# Mutations in a nanobody against ribosomal protein eL27

The target was eL27 from Caenorhabditis elegans, a protein of the large ribosomal subunit.

Target sequence: MGKIMKPGKVVLVLRGKYAGRKAVVVKQQDEGVSDRTYPHAIIAGIDRYPLKVTKDMGKKKIEKRNKLKPFLKVVSYTHLLPTRYSVDVAFDKTNINKEALKAPSKKRKALVEVKSKFEERYKTGKNKWFFTKLRF

Starting nanobody: QVQLVESGGGLVQPGGSLRLSCAASGFTYDFSFDTWVRQAPGKGPEWIATINTDGYAIYDDSTKGRFTISRDNAKNTLYLQMTSLKPEDTALYYCAKLVLWERDGEVYEGDYRGPGTQVTVSS

Computed backbone of the complex, before any changes:
């Protein structure tokens, strides 16, 4: 049996600043470790979503509206609700890890990678649901 | 068409128990999140718990241990079992359903809300 919180799995964030957001699992820890004794995961999600684009817009306006603001967070499984869906985006674990999230400069660098990879994925037109804010 | 209807509310004494139901009809979907929310007069909505189609459930800390969310897939019914009720639990309780379905590699969603059932806890 594979792990429920596999890398790339889309989860719903249930609590905190990002409650209601969709996120993908970057790295899971199904069993606790010394610094966090409960199941947890590094998740990557979207804080500010891309704006809608139309076919009438110019190239520069479309590029501006395709931008997004990501977030990275370590979250307990008890605050995440898994879906059946996945997003195929690979992250560099040497750049995006729990140690990086503790240091502001390293976290900023990690967020640059997340932003770049999410924006690349968004431009392909795939996974449109992930890049749309939940409406409830 | 699609419909969510809550029932089971009423007047109960402190320390009592109630079981709320949310009957769903007319839905077609692949996956859903079902939620209980409550709202007291003059207050904003308060999330209680959410359960997905597979039975994976998450609770708000304030009612954890006293309230249990469950679903019966065969009856298309969502439940909230409430115990050890307190006056501060007095509110309108309603269910919400976020349904997801996949077509041609794309995921679509629909969100729905019931009218609610009143729960009043008074001495």
């Amino acid at each position: 049996m594979g792990k429920i919180m596999k890398p790339g799995k889309v989860v719903l964030v249930l609590r905190g600043k990002y409650a209601g957001r969709k996120a993908v699992v970057v790295k899971q820890q199904d069993e606790g470790v010394s610094d966090r004794t409960y199941p947890h995961a590094i998740i990557a999600g979207i804080d500010r979503y891309p704006l809608k684009v139309t076919k009438d817009m110019g190239k520069k306006k479309i590029e501006k509206r395709n931008k997004l603001k990501p977030f990275l967070k370590v979250v307990s499984y008890t605050h995440l609700l898994p879906t059946r869906y996945s997003v195929d985006v690979a992250f560099d674990k040497t750049n995006i890890n729990k140690e990086a999230l503790k240091a502001p400069s390293k976290k900023r660098k990690a967020l640059v990678e997340v932003k770049s990879k999410f924006e690349e994925r968004y431009k392909t037109g795939k996974n449109k649901w992930f890049f749309t804010k939940l409406r409830f | 068409q699609v419909q969510l209807v809550e029932s089971g509310g009423g007047l109960v004494q402190p320390g009592g128990s109630l079981r709320l139901s949310c009957a769903a009809s007319g839905f077609t979907y692949d996956f859903s999140f079902d939620t209980w929310v409550r709202q007291a007069p003059g207050k904003g909505p308060e999330w209680i718990a959410t359960i997905n189609t597979d039975g994976y459930a998450i609770y708000d800390d304030s009612t954890k241990g006293r309230f249990t969310i469950s679903r019966d897939n065969a009856k298309n019914t969502l439940y909230l079992q409430m115990t050890s009720l307190k006056p501060e639990d007095t509110a309108l309780y309603y269910c919400a359903k976020l349904v997801l379905w996949e077509r041609d590699g794309e995921v679509y969603e629909g969100d729905y809300r019931g009218p609610g059932t009143q729960v009043t806890v008074s001495s």

The site combined a hydrophobic patch around target L12, L14 and L81, the neighboring stretch from P82 to Y85, and a C-terminal region including K128, W129 and F136. The starting binder covered the first two mainly with CDR1 and CDR2, while CDR3 reached Y85 and the C-terminal region. Residues are numbered sequentially along each chain, without an antibody numbering scheme.

Each effect reflects how a prediction rated the interface, so structures and outcomes alike were computed rather than measured. Each variant was built on the best design so far, called the template, and compared with it. Mutations always refer to the binder.

## N52V

N52V in CDR2 was computed to be strongly unfavorable. The asparagine had rested against target L81 and hydrogen bonded to the backbone of P82, whereas the valine variant could not be placed reliably on the target. Valine has no polar side-chain group, so the loss of that bond is a plausible cause, although its branched shape may also have fitted badly.

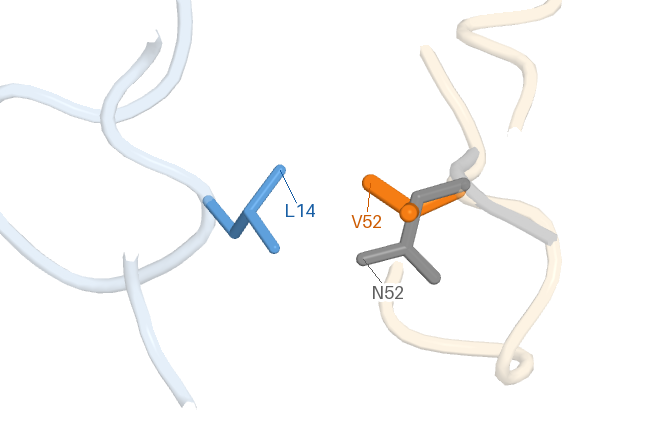
N52V is shown near target L14, with the old side chain in gray, the new one in orange and the target in blue. Throughout, dashed lines are the polar contacts of just the one model drawn; the description keeps to bonds found in a majority of the models.

## T50Y

With T50Y in CDR2, computed binding went up slightly. Threonine had touched target L81, and tyrosine kept that contact while also reaching L14. The larger ring probably covered a little more of the leucine patch. This variant became the template.

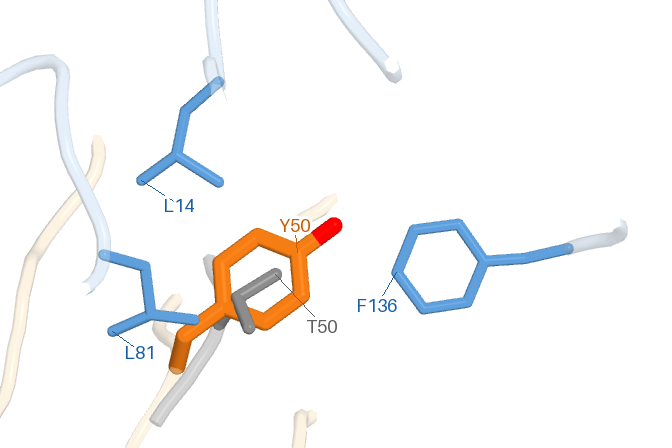
T50Y is shown with target L14, L81 and F136.

## F33M/E109Y

Combining F33M in CDR1 with E109Y in CDR3 left computed binding about the same. Methionine kept the contacts with target L12, L81 and T83 but lost P82. Tyrosine gave up glutamate's hydrogen bond to target W129, instead lying against W129, T132 and L134 and bonding to the backbone of K133.

Among other shifts, binder D54 lost its salt bridge to target R84. Gains and losses may have cancelled, but the two mutations could not be judged separately. Neither was kept.

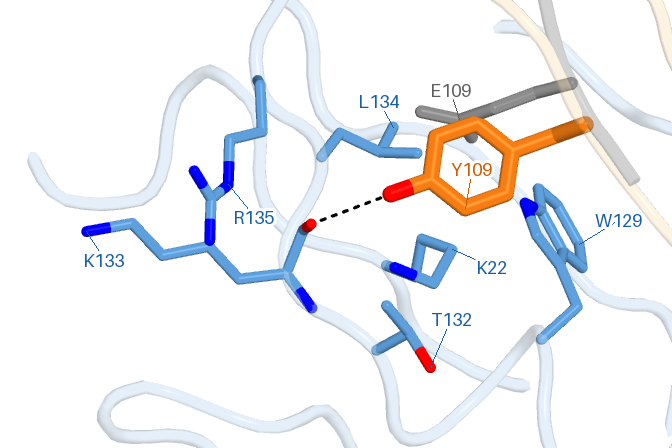
E109Y is shown with target W129, T132, K133 and L134.

## L98R

L98R in CDR3 gave a far poorer predicted binder. Leucine had sat against target L134 and F136, and with arginine the prediction did not settle on a trustworthy complex. A long, charged side chain may have been hard to accommodate among the residues then surrounding this position. The template retained L98.

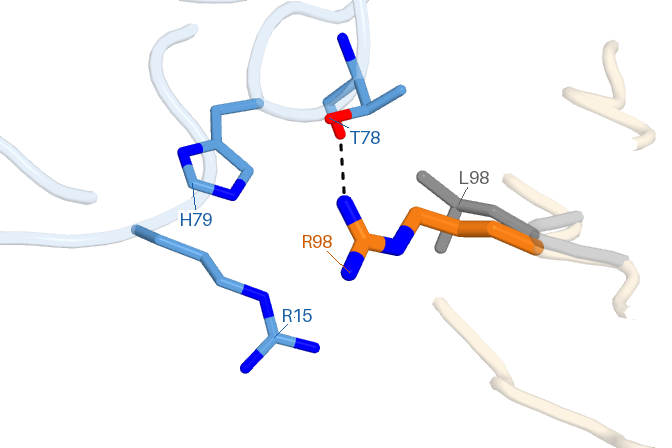
L98R is shown with target R15, T78 and H79.

## I58V

The CDR2 mutation I58V was computed to be favorable. Isoleucine had contacted target L14, T78 and L81, while the smaller valine touched only L14. Binder framework residue W47 also gained a contact with L14. Removing a methyl group may have let this face of the nanobody settle better onto the patch, even though position 58 itself reached less of it. V58 was carried forward.

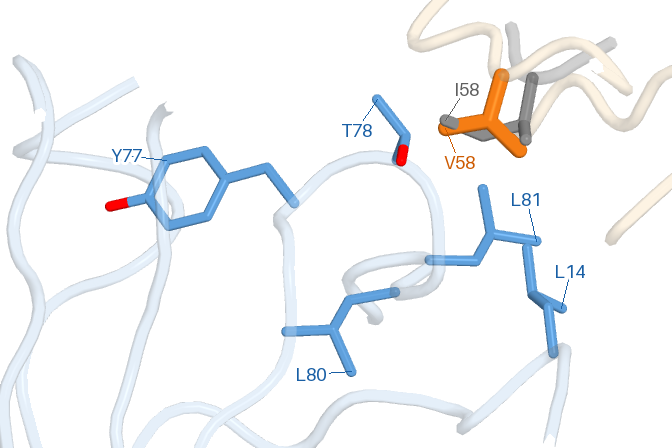
I58V is shown with target L14, Y77, T78, L80 and L81.

## L98R on the V58 template

When L98R was repeated on the updated template, computed binding went down sharply again. Here the leucine had only grazed target L12 and L134, yet the arginine variant still had no dependable placement. This suggested that the trouble lay more in introducing arginine into these surroundings than in losing the leucine's contacts. The mutation was dropped.

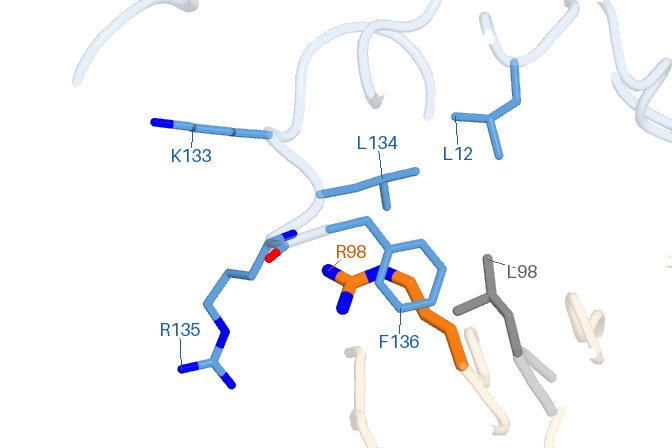
L98R is shown with target L12, L134, R135 and F136.

## F31E

F31E in CDR1 was computed to be roughly neutral. Like phenylalanine, glutamate lay against target T83 and R84, and it added a hydrogen bond to the R84 backbone. Elsewhere, binder D111 gained a salt bridge to target R135, while binder N52 lost its bond to P82. An aromatic ring did not appear essential at position 31, but the template kept F31.

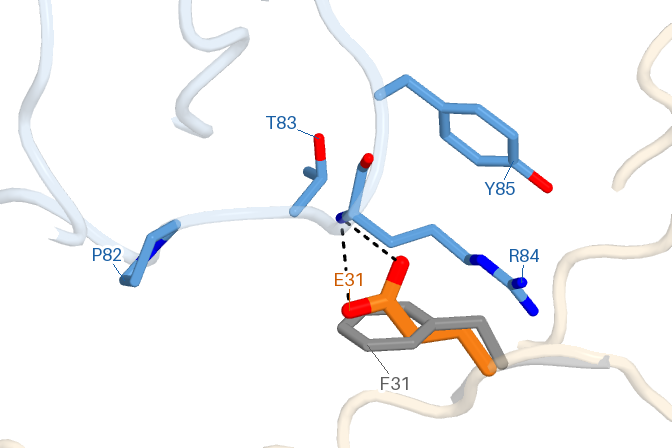
F31E is shown with target P82, T83, R84 and Y85.

## E106D

E106D in CDR3 made little difference to computed binding. Glutamate had leaned on target K128, and the shorter aspartate kept that contact and formed a salt bridge with it. Such a charge pair can yield little net benefit because both partners give up interactions with water, which may have applied on this template. E106 stayed.

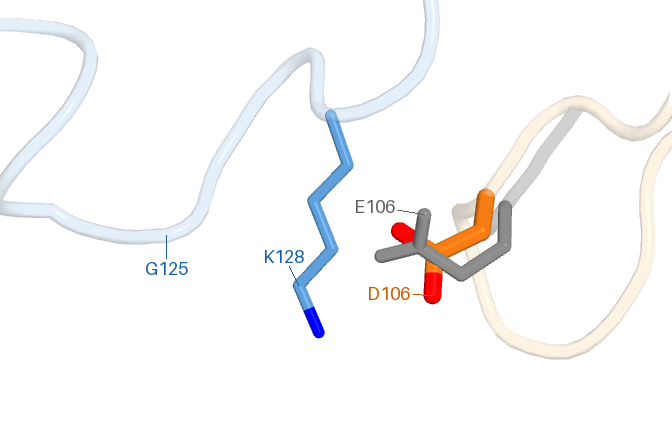
E106D is shown with target G125 and K128.

## L98R/D111F

The CDR3 double mutation L98R/D111F produced a better predicted binder. Where leucine had made only marginal contact, arginine lay along target L134 and hydrogen bonded to the backbone of R135. Phenylalanine at 111 met target F136, as aspartate had, but now offered a ring to an aromatic partner.

L98R alone had been computed to be strongly unfavorable on this same template, so its effect depended on position 111. Phenylalanine may have steadied the target's C-terminus so that arginine could reach its backbone. D111F was never tried alone, leaving open whether arginine added a benefit or was merely tolerated. Both mutations entered the template.

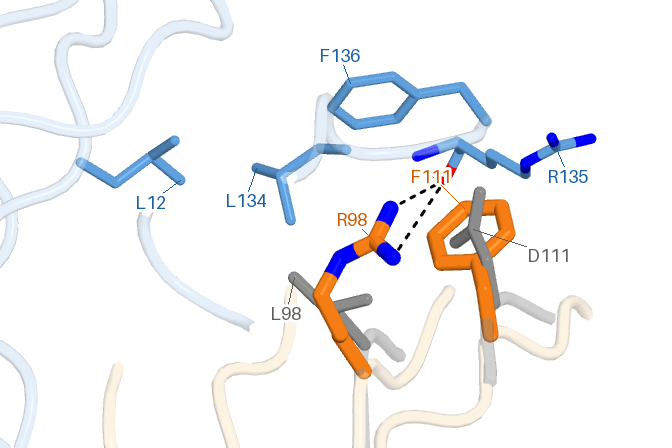
L98R/D111F is shown with target L12, L134, R135 and F136.

## F33I/Y50T

With F33I/Y50T, which altered CDR1 and restored the original threonine in CDR2, computed binding went up slightly. Isoleucine touched target L12 and L81, just as phenylalanine had, while threonine kept L81 and lost L14. These contacts did not explain the gain, and this variant could not assign it to either mutation. Both were carried forward.

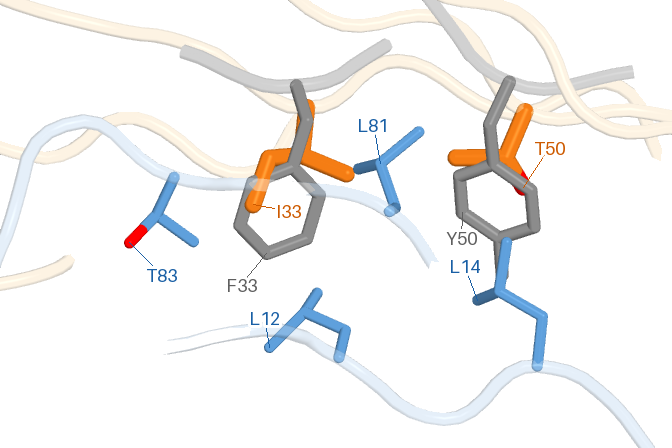
F33I/Y50T is shown with target L12, L14, L81 and T83.

## Y56W

Y56W in CDR2 was computed to be favorable. Tyrosine had contacted target I4 and P82. Tryptophan retained these, extended to M1, M5, Y77 and L81, and hydrogen bonded to the backbone of L80. The indole probably suited this spot because it combines a broad nonpolar face with a hydrogen bond donor.

Nearby, binder T50 gained target L14 and binder V58 gained H79 and L81, although binder D30 lost its backbone hydrogen bond to R84. The variant became the template.

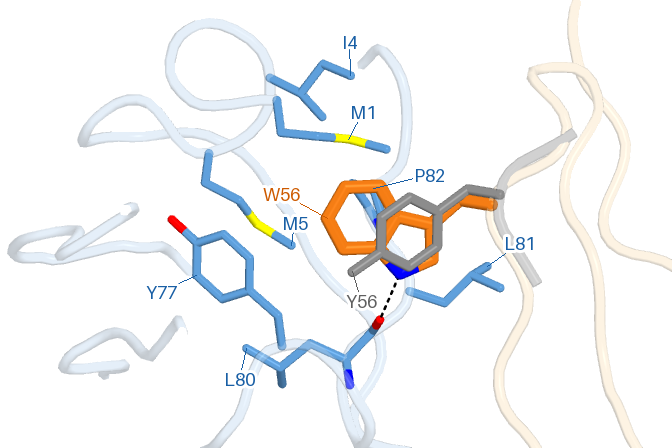
Y56W is shown with target M1, I4, M5, Y77, L80, L81 and P82.

## E109L

E109L in CDR3 made the nanobody a far poorer predicted binder. Glutamate had both touched target W129 and hydrogen bonded to it, and with leucine no credible binding arrangement emerged. Tyrosine had been tolerated here alongside F33M while making a different hydrogen bond, so the position may need a polar group more than a negative charge. E109 was retained.

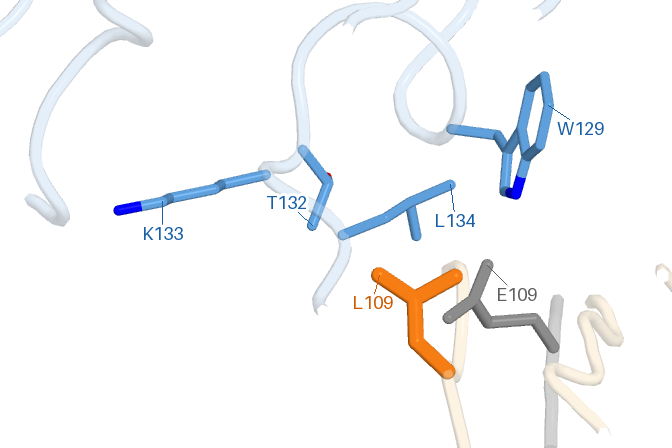
E109L is shown with target W129, T132, K133 and L134.

## V107F

With V107F in CDR3, computed binding went down steeply. Valine had contacted both target Y85 and W129, whereas phenylalanine met W129 and T132 and no longer reached Y85. Binder W47 and T50 also lost target L14, and new bonds from binder D30 to R84 evidently did not compensate. The ring may have been too bulky, shifting the nanobody on the site. The template kept valine.

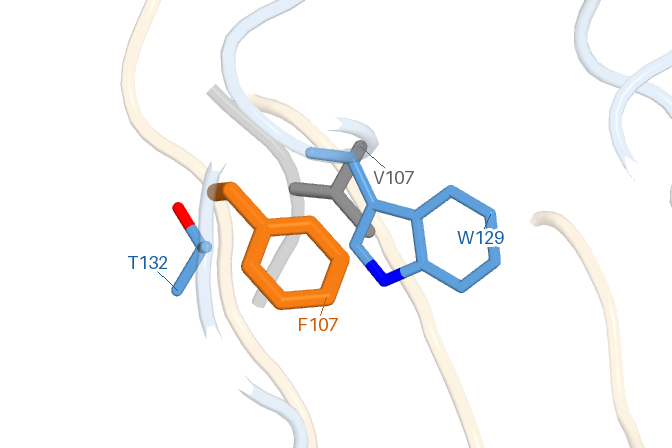
V107F is shown with target W129 and T132.

## I33F

The reversion I33F in CDR1 was computed to be unfavorable. Phenylalanine kept isoleucine's contacts with target L12 and L81 and added P82 and T83. However, binder W47 and T50 lost target L14, and binder N52 lost L81. The larger residue seemed to gain its own contacts at its neighbors' expense. This single mutation showed that the predictions preferred isoleucine on this template, and I33 remained.

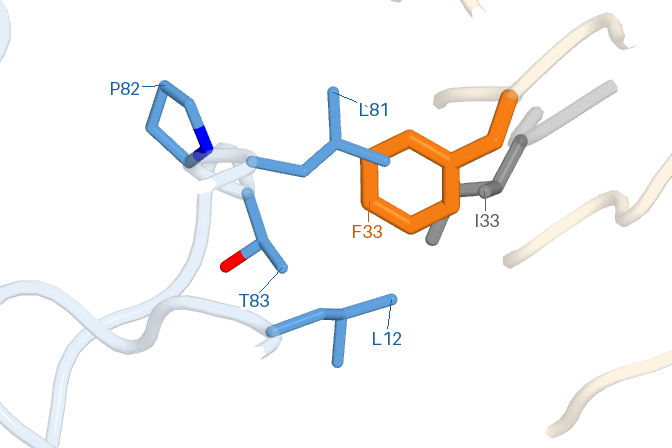
I33F is shown with target L12, L81, P82 and T83.

## E106D on the W56 template

On this template, E106D gave a much poorer predicted binder. Glutamate had rested against target K128, but aspartate now hardly reached it and formed no salt bridge. Binder W47 and T50 lost target L14, and binder W56 lost L81. Since the same mutation had been neutral earlier, the intervening changes may have positioned CDR3 so that the longer side chain mattered. It was not adopted.

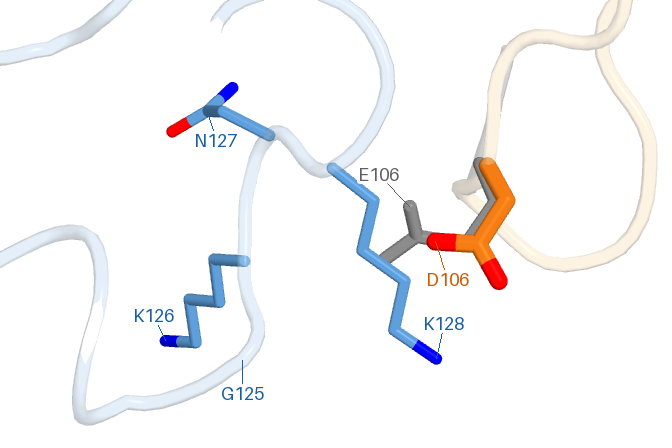
E106D is shown with target G125, K126, N127 and K128.

## L100E

L100E in CDR3 sent computed binding down by a wide margin. Leucine had nestled against target Y85 and W129, and the glutamate variant found no convincing position on the target. A carboxylate between these aromatic residues would probably have had to shed water while replacing a good nonpolar contact. L100 stayed in the template.

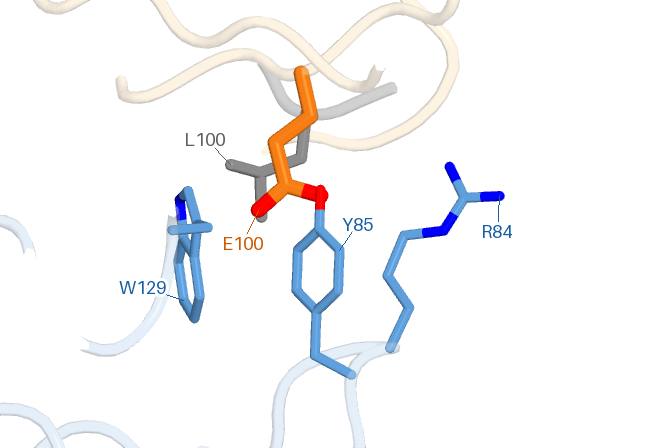
L100E is shown with target R84, Y85 and W129.

## E106Q

E106Q in CDR3 was computed to be highly unfavorable. Glutamate had contacted target K128, while the complex with glutamine was too uncertain for contacts to be read. Glutamine preserves the length but removes the charge, suggesting that attraction to the lysine mattered even without a salt bridge. Together with the aspartate result, this pointed to a need for both reach and charge on this template, which stayed unchanged.

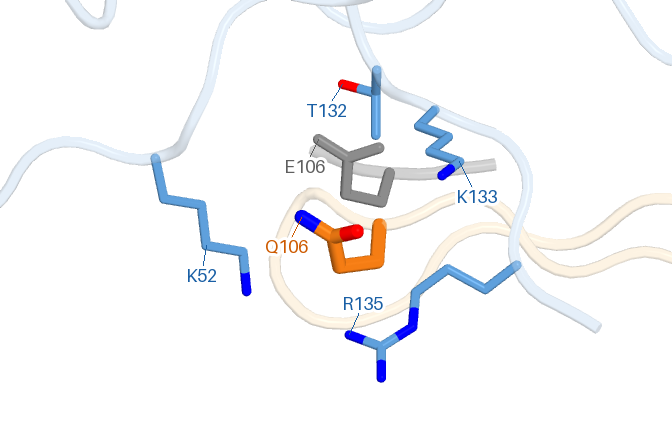
E106Q is shown with target K52, T132, K133 and R135.

## The final design: F33I/Y56W/I58V/L98R/D111F

The best design overall was the template established by Y56W. It was a far better predicted binder than the starting nanobody, and its interface was modelled with confidence.

Final nanobody: QVQLVESGGGLVQPGGSLRLSCAASGFTYDFSIDTWVRQAPGKGPEWIATINTDGWAVYDDSTKGRFTISRDNAKNTLYLQMTSLKPEDTALYYCAKRVLWERDGEVYEGFYRGPGTQVTVSS

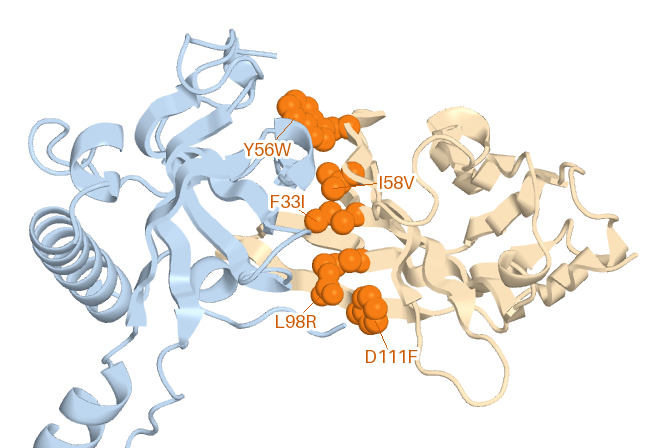
The final complex is shown with the target in pale blue, the binder in pale orange and the side chains that differ from the start as orange spheres.

## What this target wants from a binder

Over target L12, L14 and L81, the predictions favored compact hydrophobic side chains: isoleucine over phenylalanine at binder position 33, and valine over isoleucine at 58. Position 50 accepted either threonine or tyrosine. Extra bulk was favored at 56, where tryptophan spanned the target's N-terminal residues and P82 and bonded to the L80 backbone. Binder N52 supplied a hydrogen bond to the target P82 backbone that appeared worth preserving, while position 31 tolerated a ring or an acid. In the final model, binder D54 paired with target R84, and binder D60 and D61 with target R15, though none of these three acids was tested by mutation.

In CDR3, the predictions favored aliphatic residues at 100 and 107 against target Y85 and W129, a hydrogen-bonding side chain at 109, and, on the final template, glutamate at 106 beside target K128. Arginine at 98 was favored only together with phenylalanine at 111, the pair meeting target L134 to F136. The computed results argued against valine at 52, an acid at 100, phenylalanine at 107, leucine at 109, L98R on its own, and shortening or neutralizing E106 in the final design.